Designing a Minibinder for an Actinomycete tRNA-Specific Adenosine Deaminase

The binder covers a surface of loops and helices on tRNA-specific adenosine deaminase from Actinomycetes, where arginines, small polar residues and nonpolar patches surround a site lined by histidine, cysteine and tyrosine. The 71-residue binder meets it with three helices and a short C-terminal tail. All structures and effects described here come from computation, not experiment.

Target sequence: MPNATPPAWLTERLTQTVALATAEVHAGGIPFAGLVVDDTGTVLGSGVNRVRAHRDPTAHAEIVALREAAREHGPDALAGTTLLASGEPCPLCYVTALWSGVSRIVFATDRHAAASAGFDYASSYDLFAVPVEQWRLSPLHLPVEGAQEPFRTWLTR

Starting binder, the first lead: SRDDRDRDRREDRNLRRVIDYDYDLYKELTKQLGRIPSKEELLELFRRQRRGEPLTEDEQIAVLRMQMFMN

The two are predicted to dock like this:
């Protein structure tokens, strides 16, 4: 599989994704776009960065594209899809794609080339190297009285 | 070398342009989370990271929060 020639539609759709990112820059945004495609190359969803427009720092192009695909076609349609990204996804987008059932991520510009253009998110990948207990979230298991009751209620239904 | 210095200056300008683009929104959306680094502080944190210099935990979080606006 690593050396297989990609289908022609894959290159075509990735080129389309890059063109969407370029158009977004012309519209005043940043150069990131995403497409979600099925196994025949049919586009199920598309997105460009909407962090500024939506005032939502999670509204990355990949997230926007995944949400559109799920909204338009139902979440079952995401299983087995390919996520195409003009720039290599950040950790948020990787985890979201994985949980959404995406089978493959293909990107045009890697995170180091993006960093050279000023979009330097490469070190965010260091999060993957540490257990979440060590992230600056301070997780606390606090066993309150009745903590197990929801589960007991579920089990007696 | 001269070519390395020219590349470094170009990449520094590119980084600053991106920070400038997002800074007001970054400030607005993170102000409740603690002290807000200045643009120059952020730029220096990214430079230190590129040089392989260690960052404190607070500095790492500041960089990570800025990186949410860079992708």
């Amino acid at each position: 599989m690593p050396n297989a020639t990609p289908p022609a539609w894959l290159t075509e759709r990735l080129t389309q994704t890059v063109a969407l990112a370029t158009a977004e820059v012309h519209a005043g945004g940043i150069p990131f776009a995403g497409l979600v495609v099925d196994d025949t190359g049919t586009v199920l969803g598309s997105g460009v960065n909407r962090v500024r427009a939506h005032r939502d720092p999670t509204a990355h192009a990949e997230i926007v594209a995944l949400r559109e695909a799920a909204r338009e076609h139902g979440p079952d349609a995401l299983a087995g899809t390919t996520l195409l990204a003009s720039g290599e996804p950040c950790p948020l987008c990787y985890v979201t794609a994985l949980w959404s059932g995406v089978s493959r991520i293909v990107f045009a510009t890697d995170r180091h080339a993006a960093a050279s253009a000023g979009f330097d998110y490469a070190s965010s990948y260091d999060l993957f190297a540490v257990p979440v207990e060590q992230w600056r979230l301070s997780p606390l298991h606090l066993p309150v009285e009745g903590a197990q009751e929801p589960f007991r209620t579920w089990l007696t239904r | 070398s001269r070519d390395d210095r020219d590349r470094d200056r170009r990449e520094d300008r590119n980084l600053r342009r991106v920070i400038d683009y997002d800074y007001d929104l970054y400030k607005e959306l993170t102000k409740q989370l603690g002290r807000i680094p200045s643009k120059e502080e952020l730029l220096e944190l990214f430079r230190r990271q590129r040089r392989g210099e260690p960052l404190t935990e607070d500095e790492q979080i500041a960089v990570l929060r800025m990186q949410m606006f860079m992708n």

1. N14G with E57D is expected to weaken the complex. Binder Asn14 hydrogen-bonds to the backbone of target Ser116 and rests against Ala117, whereas glycine only grazes this region. Asp57 lies against target Arg136 as Glu57 does, so the lost hydrogen bond is the likelier cause.

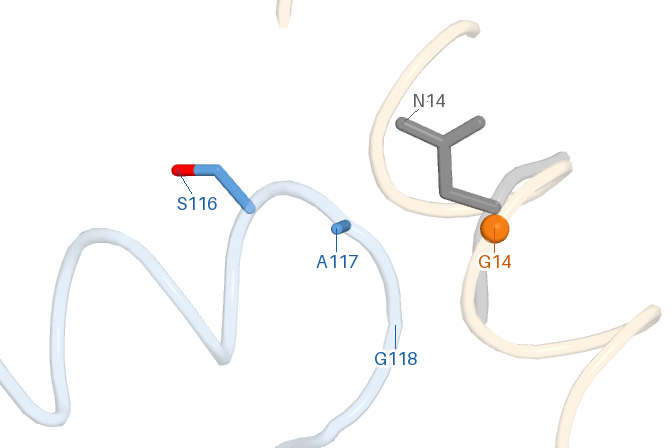
N14G near target Ser116, Ala117 and Gly118, with the old side chain gray, the new one orange and target residues blue. In every panel, a dashed line is a polar contact in that particular model; the text counts only contacts that most of the models share.

2. In the S1D, N14R, D20A mutant, the predicted interaction is weakened. Arg14 keeps the contacts of Asn14, and positions 1 and 20 stay off the interface. Elsewhere, binder Glu11 lets go of target Ser116, which may cost more than a new salt bridge from binder Asp22 to target Arg52 returns.

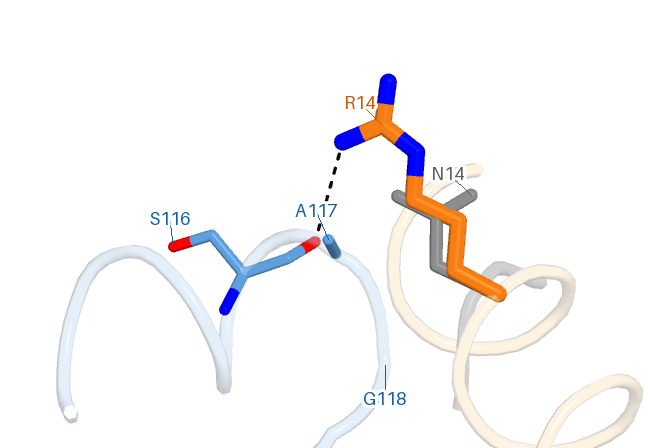
N14R near target Ser116, Ala117 and Gly118.

3. D22S with N71H is predicted to roughly preserve affinity, and the current lead stays. Binder Asn71 hydrogen-bonds to target His60, Tyr121 and the Glu88 backbone. Histidine gives up the Tyr121 bond but adds bonds to Glu62 and the Cys90 backbone, so this site appears to accept either polar side chain. Asp22 only brushes the target, leaving serine little to lose.

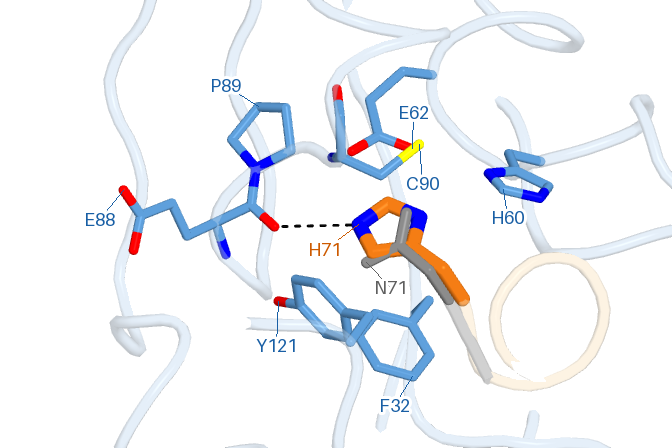
N71H among target Phe32, His60, Glu62, Glu88, Pro89, Cys90 and Tyr121.

4. Between the current lead and the E11D, L64F mutant, neither is the better predicted binder, so the lead is kept. The shorter Asp11 still touches target Ser116 but loses the hydrogen bond. Phe64, like leucine, covers target Ser124 and Leu127, suggesting room for a larger nonpolar group.

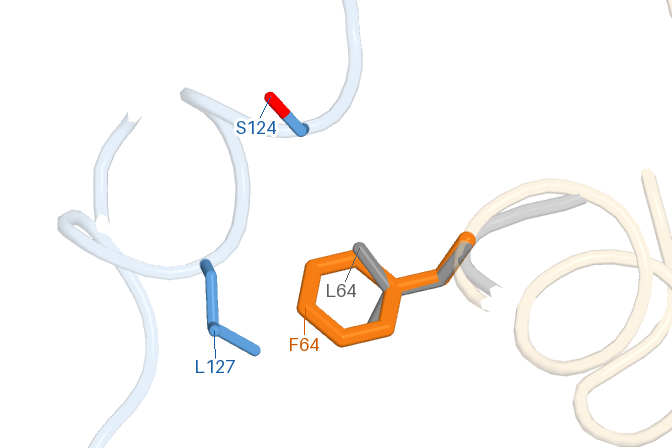
L64F beside target Ser124 and Leu127.

5. The computed affinity of the Y21Q, F46W, M70A mutant comes out far behind, and its placement on the target is uncertain. In the current lead, Tyr21 lies against target Ile30 and hydrogen-bonds to Arg52 and the Gly28 backbone; Phe46 meets Asp120, and Met70 covers Phe119 and Asp120. Removing a ring and a long nonpolar chain plausibly costs packing, but the replacements cannot be judged separately.

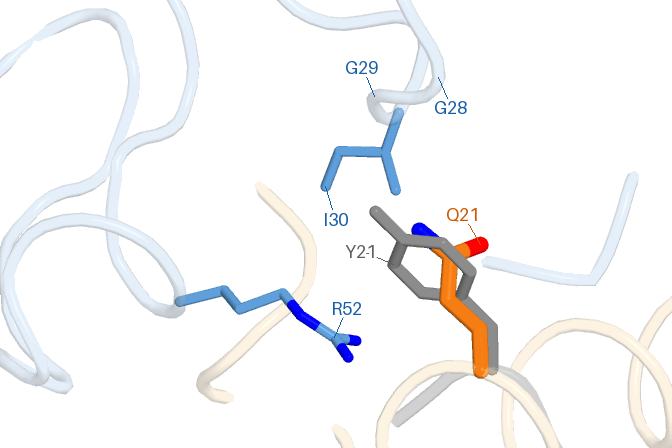
Y21Q near target Gly28, Gly29, Ile30 and Arg52.

6. For K27R, E57A and I61G, the predicted binding outlook is positive, and this mutant becomes the current lead. Position 27 makes no lasting target contact. Glu57 and Ile61 both press against target Arg136; after replacement, the Ala57 backbone hydrogen-bonds to it and Gly61 scarcely reaches it. Smaller residues may let the arginine settle more comfortably, although no single replacement can be credited.

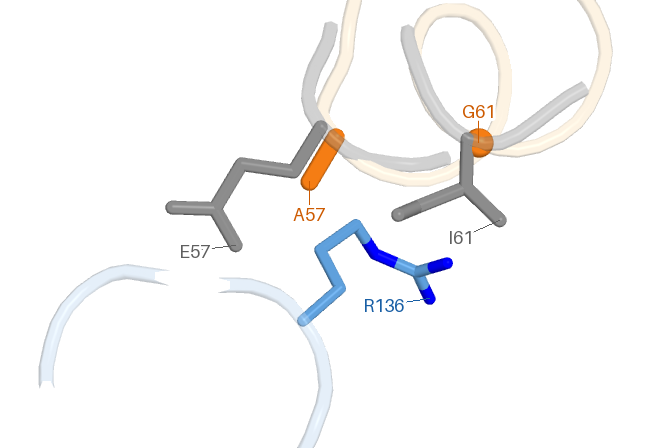
E57A and I61G beside target Arg136.

7. E11L, Q49S and R50W together are expected to weaken the complex. Leu11 cannot hydrogen-bond to target Ser116, and Ser49 falls short of Ser123, the partner of Gln49. Binder Arg50 forms a salt bridge with target Asp120 and a hydrogen bond to the Ala115 backbone; tryptophan offers only a hydrogen bond to Asp120. These polar losses probably add up.

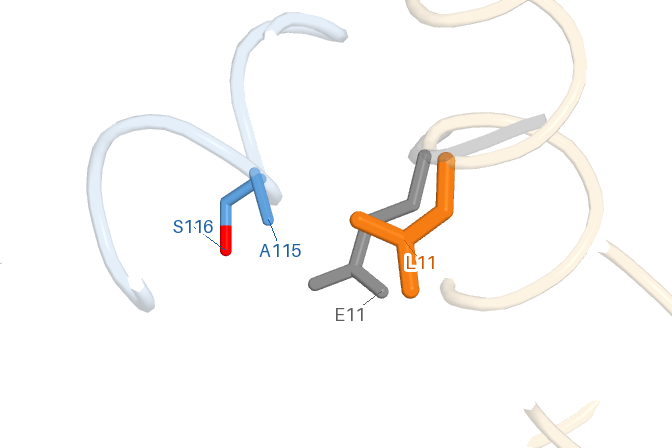
E11L near target Ala115 and Ser116.

8. In the E28L, F69H mutant, the modelled interaction is greatly weakened, with no reliable binding arrangement. Leucine cannot reproduce the salt bridge from binder Glu28 to target Arg55. Histidine is more polar than Phe69 and probably a poorer match for nonpolar target Val51 and Pro57.

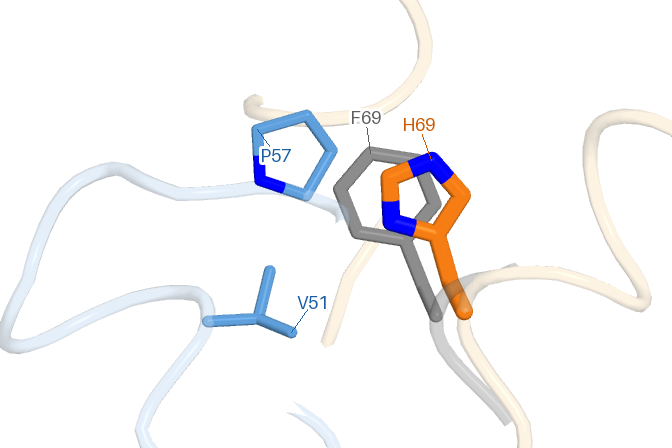
F69H near target Val51 and Pro57.

9. L64I with Q67M is predicted to reduce affinity. Ile64 keeps target Leu127 but loses Ser124. Binder Gln67 hydrogen-bonds to target Ser123 and the Asp120 backbone, while methionine merely lies against Tyr121, Ser123 and Ser124. Covering polar groups without bonding to them may explain the decline.

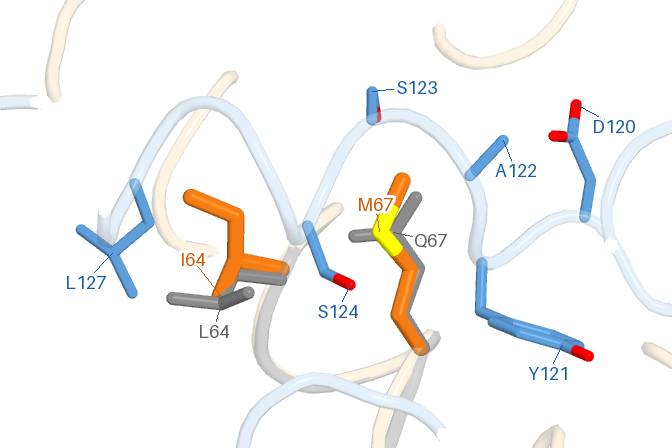
Q67M and L64I beside target residues Asp120 through Ser124 and Leu127.

10. Of the current lead and the L15R, E28G mutant, the lead is by far the better predicted binder. The mutant cannot be placed with confidence. Arginine puts a long, charged chain where Leu15 meets target Gly118, and Gly28 cannot pair with target Arg55. Either change could be responsible.

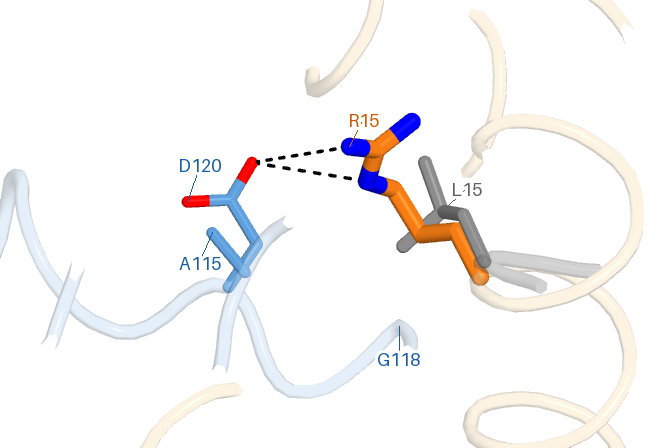
L15R near target Ala115, Gly118 and Asp120.

11. The computed affinity of the L33P, I36G mutant comes out ahead, making it the current lead. Both positions lie in a binder loop and make no lasting target contact before or after. Proline restricts the backbone and glycine frees it, so the pair may adjust how the helices sit. Binder Asp24 gains a salt bridge with target Arg52, and Leu29 now meets Arg55, while Leu15, Tyr21 and Gln49 lose some packing.

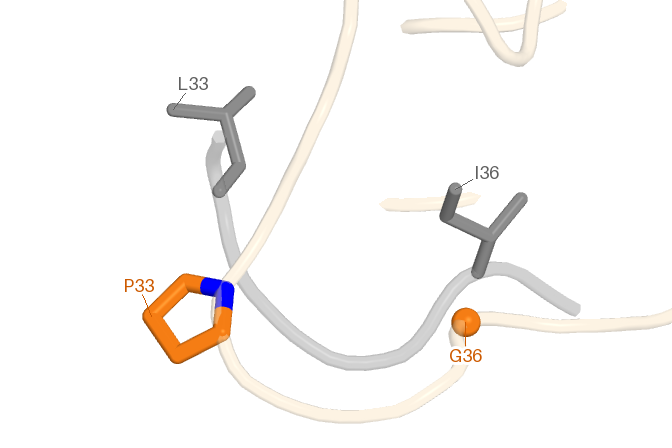
L33P and I36G, with the old binder superimposed on the new pose and no target residue near enough to draw.

12. For D24Q, A57K and M70W, the predicted binding outlook is negative. Gln24 loses the salt bridge to target Arg52, although binder Asp22 forms one instead. Ala57 only grazes target Arg136, whereas Lys57 bonds to the Gln134 backbone. Trp70 adds contacts with target Tyr121 and His60, but binder Asn71 loses its own bond to His60. The bulky ring may disturb its neighbor.

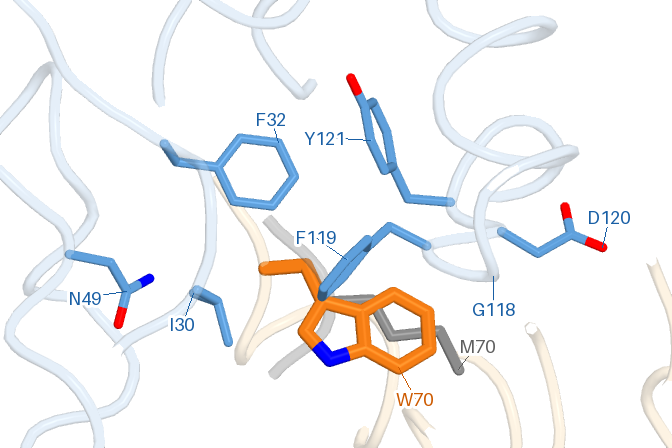
M70W among target Ile30, Phe32, Asn49 and Gly118 through Tyr121.

13. E11T, E28Q and Q67R together are expected to weaken the complex greatly. Thr11 loses the bond to target Ser116, and Gln28 reduces the Arg55 salt bridge to a hydrogen bond. Arg67 keeps the contacts of glutamine. Binder Arg50 also releases the target Ala115 backbone, and Phe69 leaves Pro57. The lost charge at position 28 is a plausible contributor.

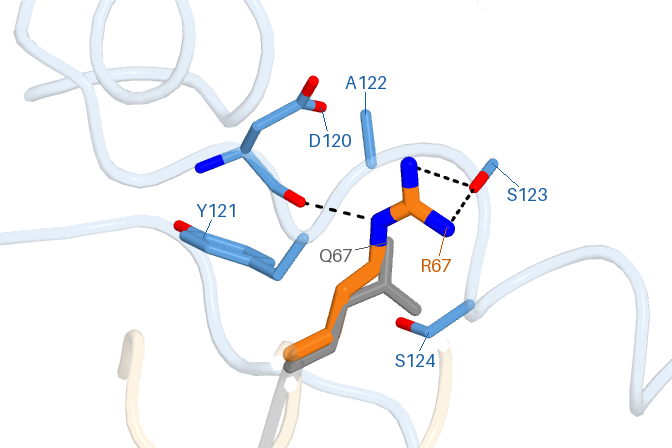
Q67R beside target residues Asp120 through Ser124.

14. In the D22P, R50S, L64A mutant, the predicted interaction is greatly weakened, and no dependable pose emerges. Asp22 has little target contact, but proline may distort the first helix. Ser50 lacks the charge and reach to pair with target Asp120, and Ala64 is probably too small to cover Ser124 and Leu127.

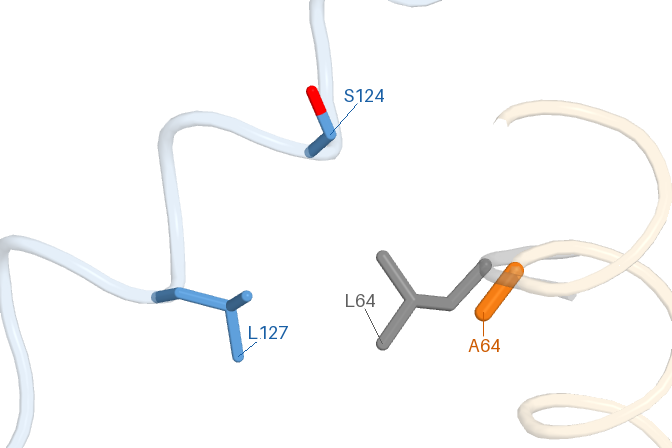
L64A near target Ser124 and Leu127.

15. The E28K, D58E, M70F combination is predicted to reduce affinity sharply. Lys28 brings positive charge close to target Arg55, where repulsion is likely. Glu58 touches target Arg136 without the salt bridge made by Asp58, and binder Asp22 again takes over Arg52 from Asp24. Phe70 adds contact with target Tyr121, but, as with Trp70, binder Asn71 loses its bond to His60.

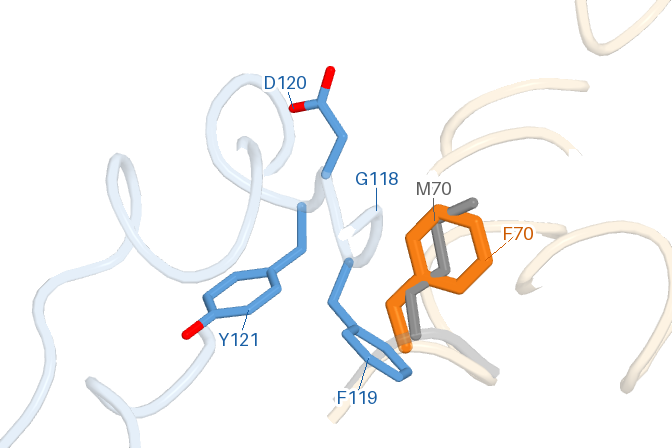
M70F beside target Gly118, Phe119, Asp120 and Tyr121.

16. Of the current lead and the E11R, M70S, N71G mutant, the lead is much the better predicted binder. Arg11 hardly reaches target Ser116, and Ser70 trades contact with Asp120 for Phe32. Gly71 bonds through its backbone to target Asn49 and Ala61, but has no side chain to engage His60, Cys90 and Tyr121. Binder Arg50 also loses its bonds to Ala115 and Asp120. The emptied site probably accounts for part of the drop.

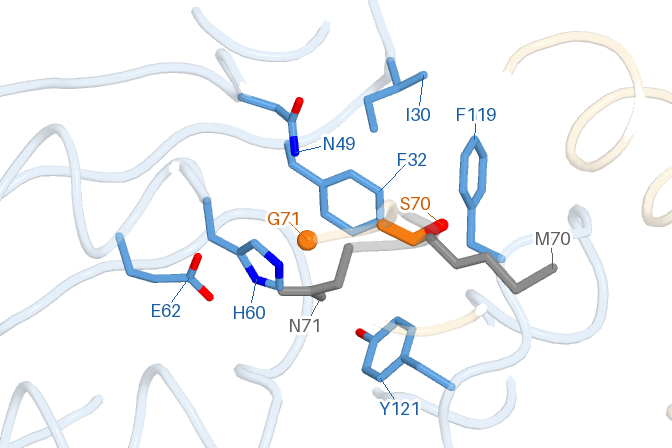
N71G and M70S among target Ile30, Phe32, Asn49, His60, Glu62, Phe119 and Tyr121.

The best design is mutant 11, which carries K27R, L33P, I36G, E57A and I61G. Its interface is modelled with confidence, and it is predicted to bind far better than the starting design.

Final sequence: SRDDRDRDRREDRNLRRVIDYDYDLYRELTKQPGRGPSKEELLELFRRQRRGEPLTADEQGAVLRMQMFMN

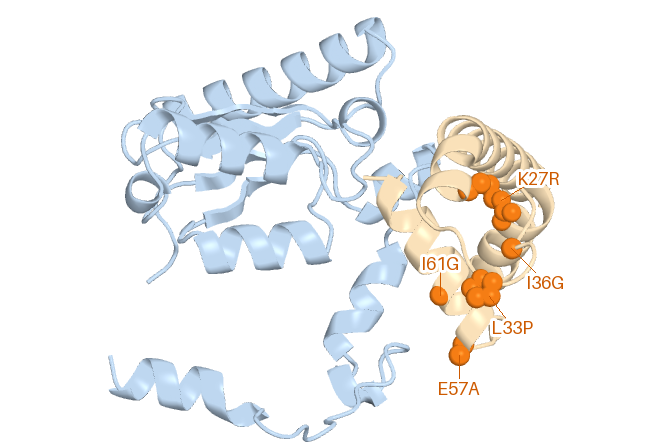
The final complex, with the target pale blue, the binder pale orange and side chains that differ from the start shown as orange spheres.

Since every mutant combines replacements, the preferences at individual positions are inferences. The predictions favor acidic binder residues facing the target's arginines: Asp24 at Arg52, Asp58 at Arg136 and especially Glu28 at Arg55, as every mutant lacking Glu28 fares far worse. Binder Arg50 supplies the complementary charge for target Asp120.

The favored designs also offer hydrogen bonds from Asn14, Tyr21, Gln49 and Gln67, and a polar side chain at position 71, asparagine or histidine, beside target His60 and Tyr121. Binder packing comes from Val18, Leu25, Phe46, Met68, Phe69, Met70 and leucine or phenylalanine at position 64. Small residues at 57 and 61, and the Pro33 and Gly36 loop, accompany the predicted gains.

The predictions argue against removing or reversing the paired charges, replacing hydrogen-bonding side chains with nonpolar ones, shrinking positions 64, 70 and 71, and putting an aromatic ring at position 70.